# Reading a nanobody interface on prefoldin subunit alpha

A lone arginine stands out among the lysines, glutamates and hydrophobic side chains of this largely helical site. It belongs to prefoldin subunit alpha from Candidatus Pacearchaeota, and our sequence may represent one domain of that protein. All structures and binding effects here are computed estimates that experiments would have to confirm.

Target sequence: MKEKNEIDAEKIFQLKLFEKRINELQQQIQVIEEKINEIEYLKNGLDEIENSNDKEILSQIGPGIFVKTKLIENKKVFVDIGSKNICEKSIEEAKEFLTRQIKKIRDVREELVEEIEKIIKNLQEGKF

Starting nanobody: EVQLVESGGGLVQAGGSLRLSCAASGFTGLIIGMTWYRQAPGKEREWVAAIYISGRTNYADSVKGRFTISRDNSKNTVYLQMNSLKPEDTAVYYCNVEIILNSPNIGDYWGQGTQVTVSS

Modelled complex:
């Protein structure tokens, strides 16, 4: 009776560890999905800059505060490509760069999804 | 800014053990991979071991069974436990970290290296 209850407690502890791990992976996936959405939004913004009428745009100067501005240039942007390296790119080059970053980030998300699937499969088969 | 601090190197006799550490700090972001490399004098930099965001690990054939990579996510720190060291393991060991930051790029950062010397 006592030994069976101790074994049951050990199994419950192991299941809580797996549950905690899955929650951690899901939280990481959420961060990654937010980053993907952010980059997709940037890509749409580049199209709006390139296609702006009379080069007029609203520029945000703080949370919820915008000023009306006129672009000096709407065919090129400056992109931080890492480690304080800012590079001038055409709109098309910037979109291509962002697309490559999204692909890398999606590969990371897939690795996390595969790990969750492995854990769930092991739990369903009783292999823990 | 992102800082990587490597430690744990030194002089050890063949057959001995060392534990290297690499602590990442100075950022807000998600670490997606941590890798150890090494470079012996007059040789090209060589990949040694990696641990990925999922917890999956991978090792170079030359160190399998002797080296173990692990991490402590609460400290943003990766470890390399090096057992049964050989003179051929003598090198400067470098930590590499990939981080998703607030910028559009995935950051790729390197430590300054820590010397490991294995004497016979």

Numbering runs sequentially along each chain, without an antibody scheme. At the outset, the nanobody's CDR1 rests on the target's V31, I32 and V108, CDR2 lies near that arginine, R21, and E111, and CDR3 stretches from K35 toward I81. Substitutions are always in the nanobody, and each variant is compared with the parent sequence, meaning the best design so far.

## 1. M34T/Y52R/N105W

M34 in CDR1 has no steady partner, Y52 in CDR2 grazes the target's E111, and N105 in CDR3 rests on its I81. Predicted binding is improved, and this becomes the parent sequence. R52 forms a salt bridge with E111, while W105 settles against the target's F97, L98 and Q101; T34 stays out of contact. Charge pairing and burial of a large ring are both plausible gains, though their shares cannot be separated.

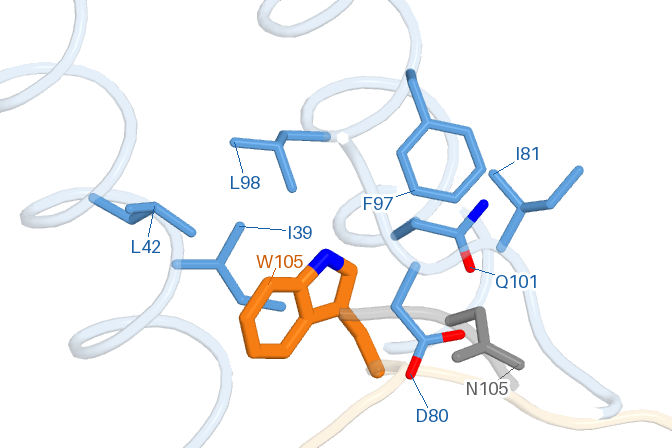
N105W near the target's F97, L98 and Q101, with the old side chain gray, the new one orange and target residues blue. Throughout, dashed lines are the polar contacts of just the one model drawn; the text goes by what most predictions agree on, which may be fewer bonds.

## 2. L30W/I32V/S54W

In CDR1, L30 lies on the target's Q28 and I32, and the nanobody's I32 on V108; S54 in CDR2 hydrogen-bonds to E111 and touches E115. The trio is predicted to diminish binding and is set aside. W30 adds the target's V31, V32 keeps V108, and W54 reaches R21, L25 and Q28. However, the hydrogen bond to E111 disappears and the nanobody's I53 loses Q28 and L112, suggesting that the added bulk displaces useful packing.

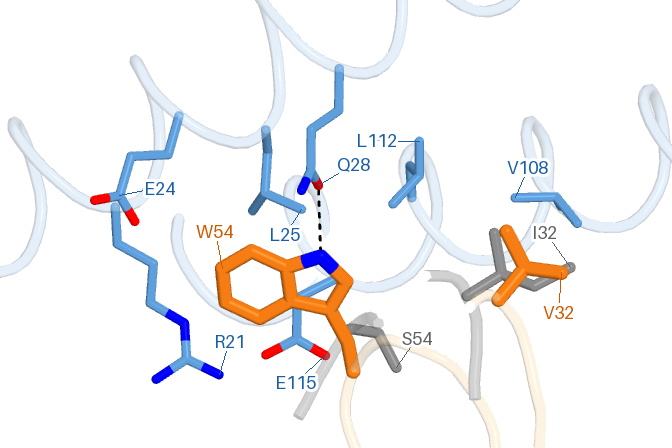
S54W and I32V with the target's R21, L25, Q28, V108 and E115.

## 3. R52N/S54Y/L101D

R52 and S54 both engage the target's E111, and the backbone of L101 in CDR3 hydrogen-bonds to its K35. Predicted binding is reduced, so the parent sequence stands. D101 gains a salt bridge with K35, but N52 has no steady partner, and Y54 gives up the E111 hydrogen bond while making a backbone one to R21. The new pairings apparently fail to repay two lost polar links to E111.

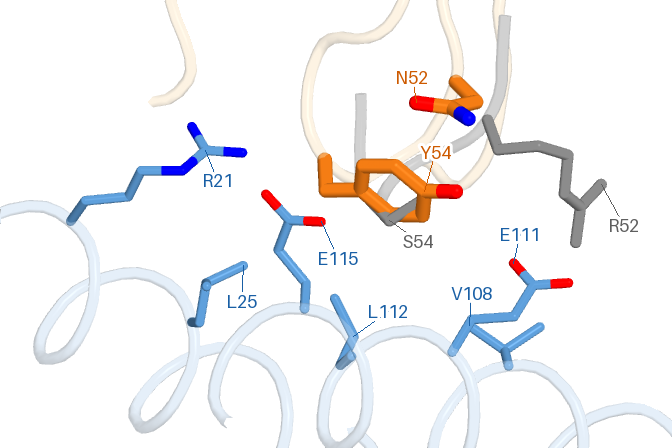
S54Y and R52N near the target's R21, E111 and E115.

## 4. S54K/P104Y

S54 hydrogen-bonds to the target's E111, while P104 in CDR3 has no steady contact in this parent sequence. With both replaced, predicted binding is reduced, and neither is kept. Y104 finds the target's E38, I39 and L42. K54 lies against E111 and E115 without forming a salt bridge, and R52 stops packing on E111. A lysine placed among glutamates need not pair with them, and this one may disturb its neighbor.

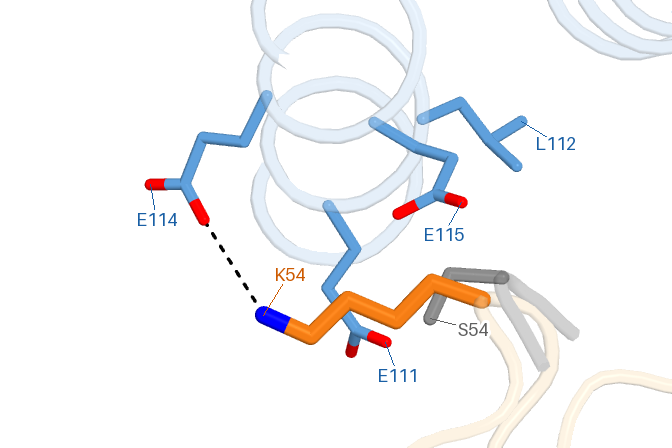
S54K beside the target's E111, E114 and E115.

## 5. I32R/I53L/S54G

The nanobody's I32 covers the target's V108, I53 sits between Q28 and L112, and S54 bonds to E111. This combination is predicted to diminish binding sharply and is dropped. R32 forms a salt bridge with E111 and L53 keeps both packing partners, but G54 only skims the surface. Farther away, the nanobody's I100 and L101 lose the target's K35. The loops seem to reseat, perhaps because a charge now occupies a hydrophobic position and the serine hydroxyl is gone.

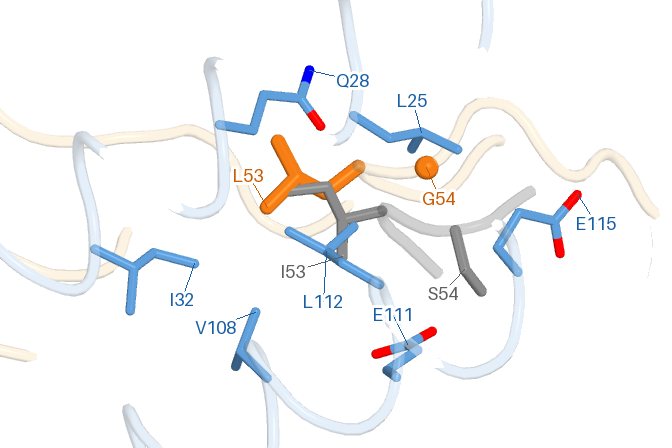
I53L and S54G with the target's Q28, E111 and L112.

## 6. S54Y/R56F/I100P

S54 bonds to the target's E111, R56 in CDR2 currently has no steady partner, and I100 in CDR3 lies against K35 and I105. Predicted binding is greatly reduced, leaving the parent sequence in place. The complex can no longer be modelled with confidence, so no new contacts can be trusted. Proline could distort CDR3, and two aromatics could crowd CDR2, but both explanations are conjecture.

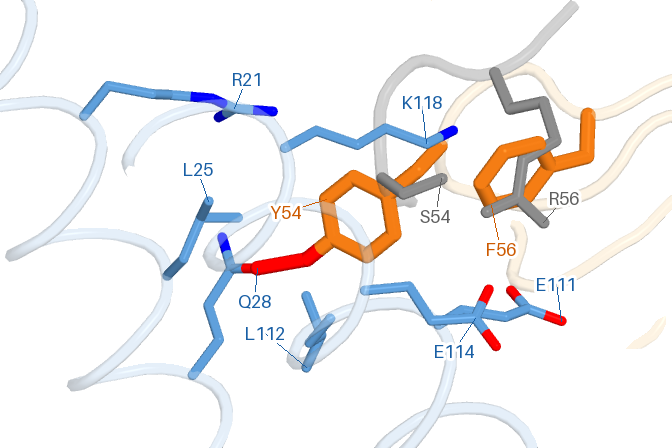
S54Y and R56F near the target's R21, E111 and E114.

## 7. G33N/S103N

Neither G33 in CDR1 nor S103 in CDR3 makes steady contact with the target. The pair is predicted to boost binding, and both are carried forward. N33 remains out of contact and N103 just reaches the target's D80, which hardly explains the gain. An effect on loop shape is possible: the nanobody's W105 now also reaches the target's L42 and V79 and hydrogen-bonds to the backbone of D80.

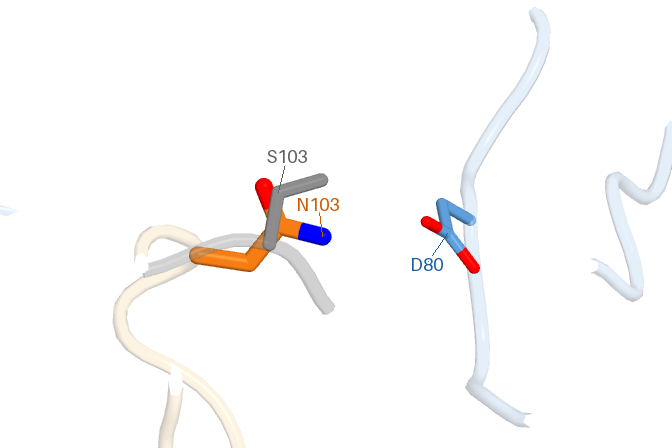
S103N beside the target's D80.

## 8. N102D/W105Y

In CDR3, N102 brushes the target's K35, while W105 contacts L42, V79, D80, F97, L98 and Q101. Predicted binding is essentially unchanged, and the parent sequence is retained. D102 makes a backbone hydrogen bond to K35. Y105 keeps F97 and Q101 but shifts along the target's D80 to G82, hydrogen-bonding to the backbone of S83. A second kind of aromatic ring thus seems acceptable, at least alongside D102.

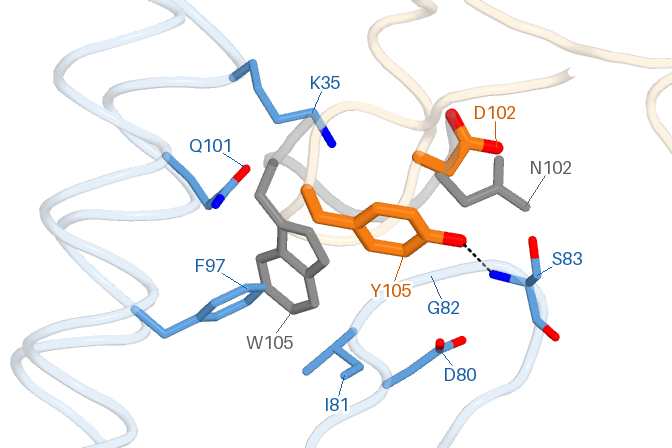
W105Y and N102D with the target's K35, I81, S83 and F97.

## 9. S54P/G55A/P104S

S54 now hydrogen-bonds to the target's E111 and, through its backbone, R21. Next to it, G55 grazes R21, while P104 rests on K35, E38 and I39. These substitutions are predicted to diminish binding and go no further. P54 keeps the R21 bond but has no hydroxyl for E111, and A55 adds nothing. S104 trades the proline's packing for a backbone bond to K35. Either loss could account for the decline.

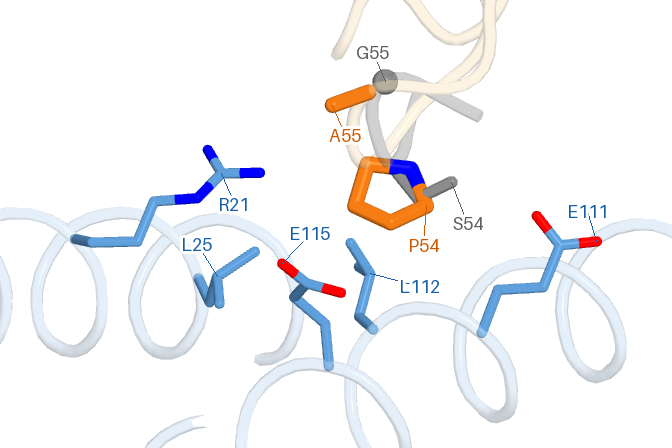
S54P and G55A near the target's R21, E111 and L112.

## 10. I53T/I106S/Y109F

I53 lies on the target's Q28 and L112. In CDR3, I106 packs against K104 and I105 with a backbone bond to Q101, and Y109 brushes S83. Predicted binding is strongly reduced, and the variant is discarded. T53 hydrogen-bonds to Q28 and still touches L112; S106 bonds to Q101 but loses its packing; F109 has no steady partner. Hydrogen bonds are probably poor compensation for the nonpolar surface of two isoleucines.

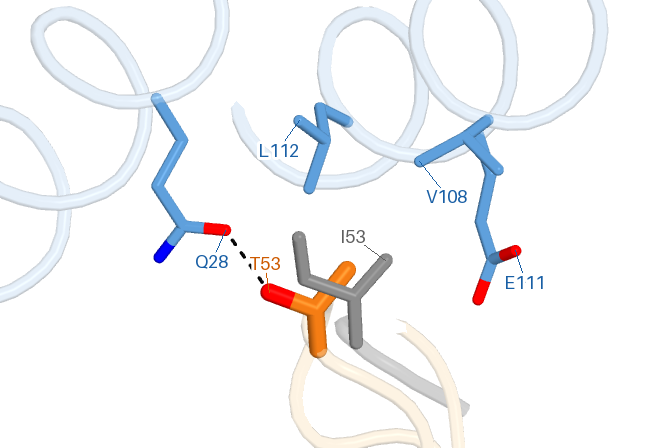
I53T with the target's Q28, V108 and L112.

## 11. R52K/R56Y/Y109V

R52 forms a salt bridge with the target's E111, R56 now forms another with E114, and Y109 lightly touches S83. The parent sequence stays, because predicted binding is reduced. K52 touches E111 without bridging it, and neither Y56 nor V109 holds a contact. Losing both salt bridges is the likely cost, and arginine's longer, forked side chain may reach E111 more readily than lysine does.

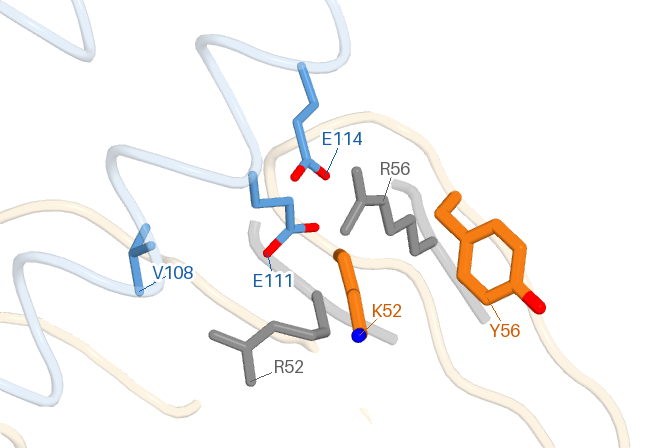
R52K and R56Y near the target's E111 and E114.

## 12. L101G

L101 in CDR3 makes only glancing contact with the target's K35. Removing its side chain is predicted to boost binding, giving a new parent sequence. G101 is just as marginal a contact, although the nanobody's L30 picks up the target's V31. The gain belongs to this one substitution, but the contacts say little about why. Glycine may let the loop turn with less strain.

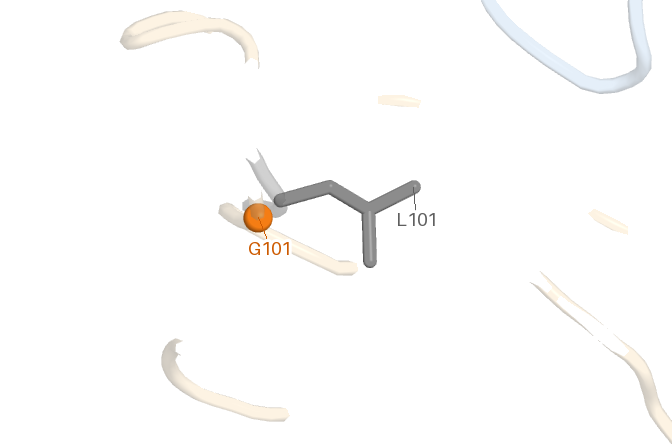
L101G, with no target residue close enough to be drawn.

## 13. R56I/P104G

R56 pairs with the target's E114, and P104 sits on its K35, E38 and I39. Here predicted binding is reduced, and neither substitution is adopted. I56 merely grazes E111, and G104 barely meets the surface. The nanobody's N103 also loses its hydrogen bond to the target's D80, and W105 loses L42. Beyond the missing salt bridge, this suggests that proline helps position its neighbors.

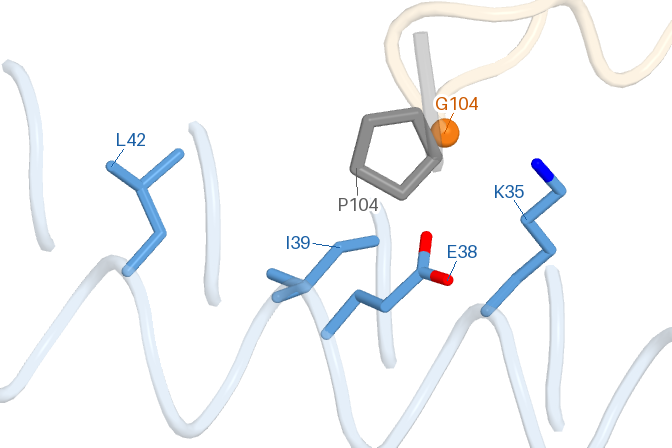
P104G with the target's K35, E38, I39 and L42.

## 14. G107S

G107 in CDR3 skims the target's I81 and G82. With serine here, predicted binding is about the same, so the parent sequence keeps glycine. S107 skims the same residues, and the nanobody's W105 slips off the target's L42. There seems to be room for a small side chain, but no partner for its hydroxyl.

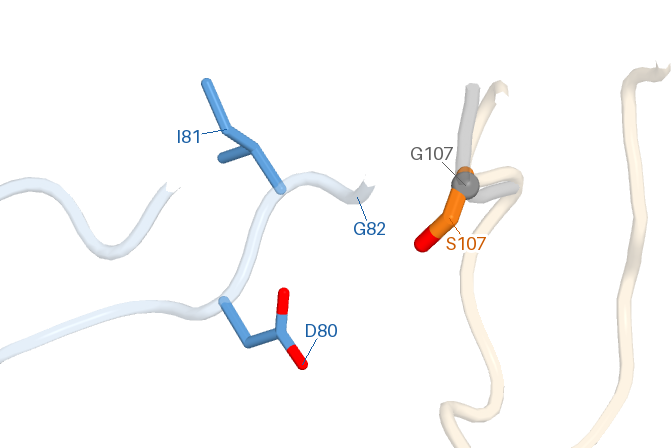
G107S beside the target's D80, I81 and G82.

## 15. G55A/G101F/I106G

G55 and G101 lightly touch the target's R21 and K35 respectively, while I106 engages Q101, K104 and I105. The set is predicted to diminish binding and is not kept. A55 changes little, and F101 spreads across the target's V31, I32, K35 and I105. G106 loses all steady contact, however, and the nanobody's I100 leaves K35. Stripping the isoleucine is a likely cost, though the phenylalanine may also crowd the loop.

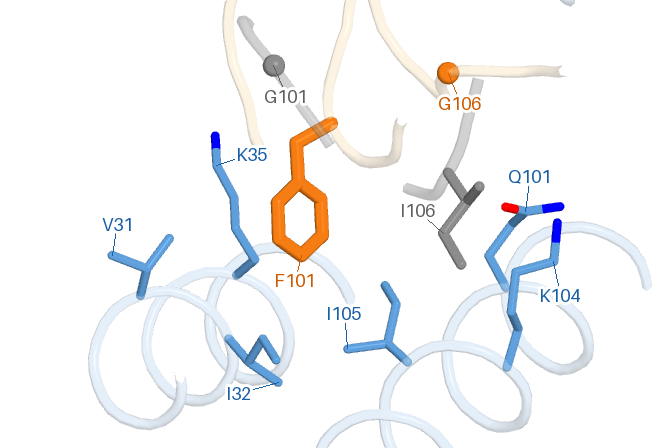
G101F and I106G with the target's V31, I32, K35, K104 and I105.

## 16. T57I/G107S

T57 in CDR2 has no steady partner, and G107 grazes the target's I81 and G82. Predicted binding is effectively unchanged, as is the parent sequence. I57 stays off the target, while S107 adds only a faint touch on D80. Both positions appear peripheral enough to tolerate these substitutions.

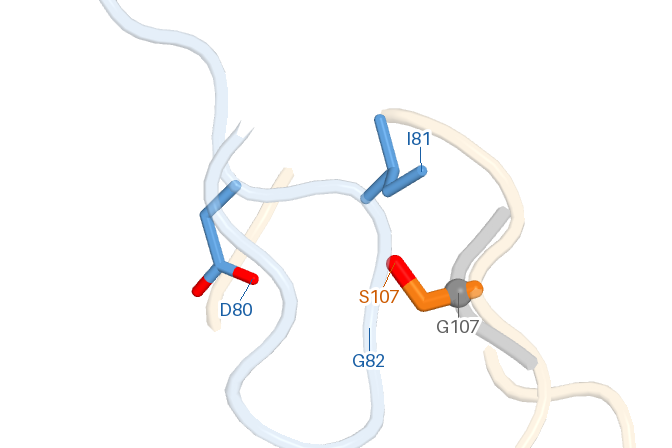
G107S near the target's D80, I81 and G82.

## 17. P104F

P104 nestles against the target's K35, E38 and I39. Phenylalanine alone is predicted to diminish binding, so proline remains. Despite its size, F104 barely reaches K35, and the nanobody's Y109 loses the target's G82. Together with the tyrosine, serine and glycine variants, this suggests that proline's compact ring and constrained backbone matter more than bulk.

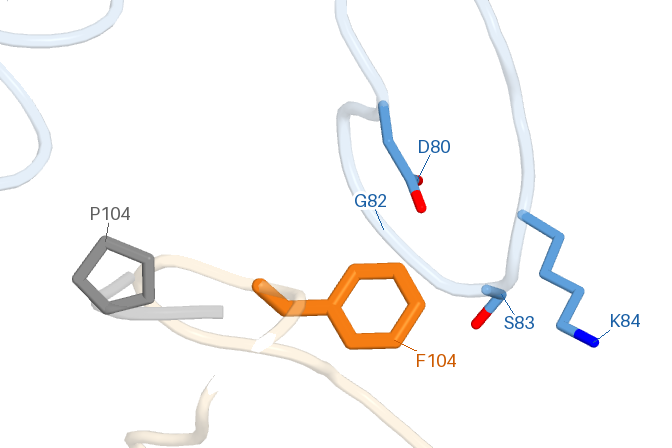
P104F near the target's D80, G82, S83 and K84, with the old binder laid onto the new pose.

## The resulting design

The best design is variant 12, which carries G33N/M34T/Y52R/L101G/S103N/N105W. Its predicted binding is greatly improved over the start, and its interface is modelled with confidence.

Final nanobody: EVQLVESGGGLVQAGGSLRLSCAASGFTGLIINTTWYRQAPGKEREWVAAIRISGRTNYADSVKGRFTISRDNSKNTVYLQMNSLKPEDTAVYYCNVEIIGNNPWIGDYWGQGTQVTVSS

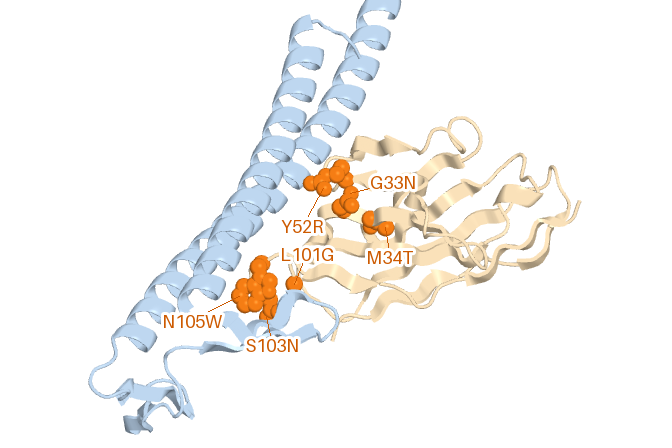
The whole final complex, with the target pale blue, the binder pale orange and side chains that differ from the start as orange spheres.

## What this target wants

The predictions favor hydrophobic packing along the helices, with polar contacts at either end. The nanobody's L30, I32, I53, I100 and I106 supply aliphatic side chains to the surface around the target's V31, I32, I105, V108 and L112. Position 105 suits an aromatic ring against the target's F97, with tryptophan retained and tyrosine comparable. Proline is preferred at 104 and glycine at 101, while N103, D108 and Y109 meet the target's D80 to S83 stretch.

In CDR2, the predictions favor arginines at 52 and 56, facing the target's E111 and E114, and a small hydroxyl at 54. Every variant that replaces S54 has reduced predicted binding, although each also carries other substitutions. The same caveat applies to the isoleucines, but the pattern argues against making them polar or stripping their side chains. Also avoid giving up the CDR2 salt bridges, or adding bulk at 54 or 104 simply to reach more of the target.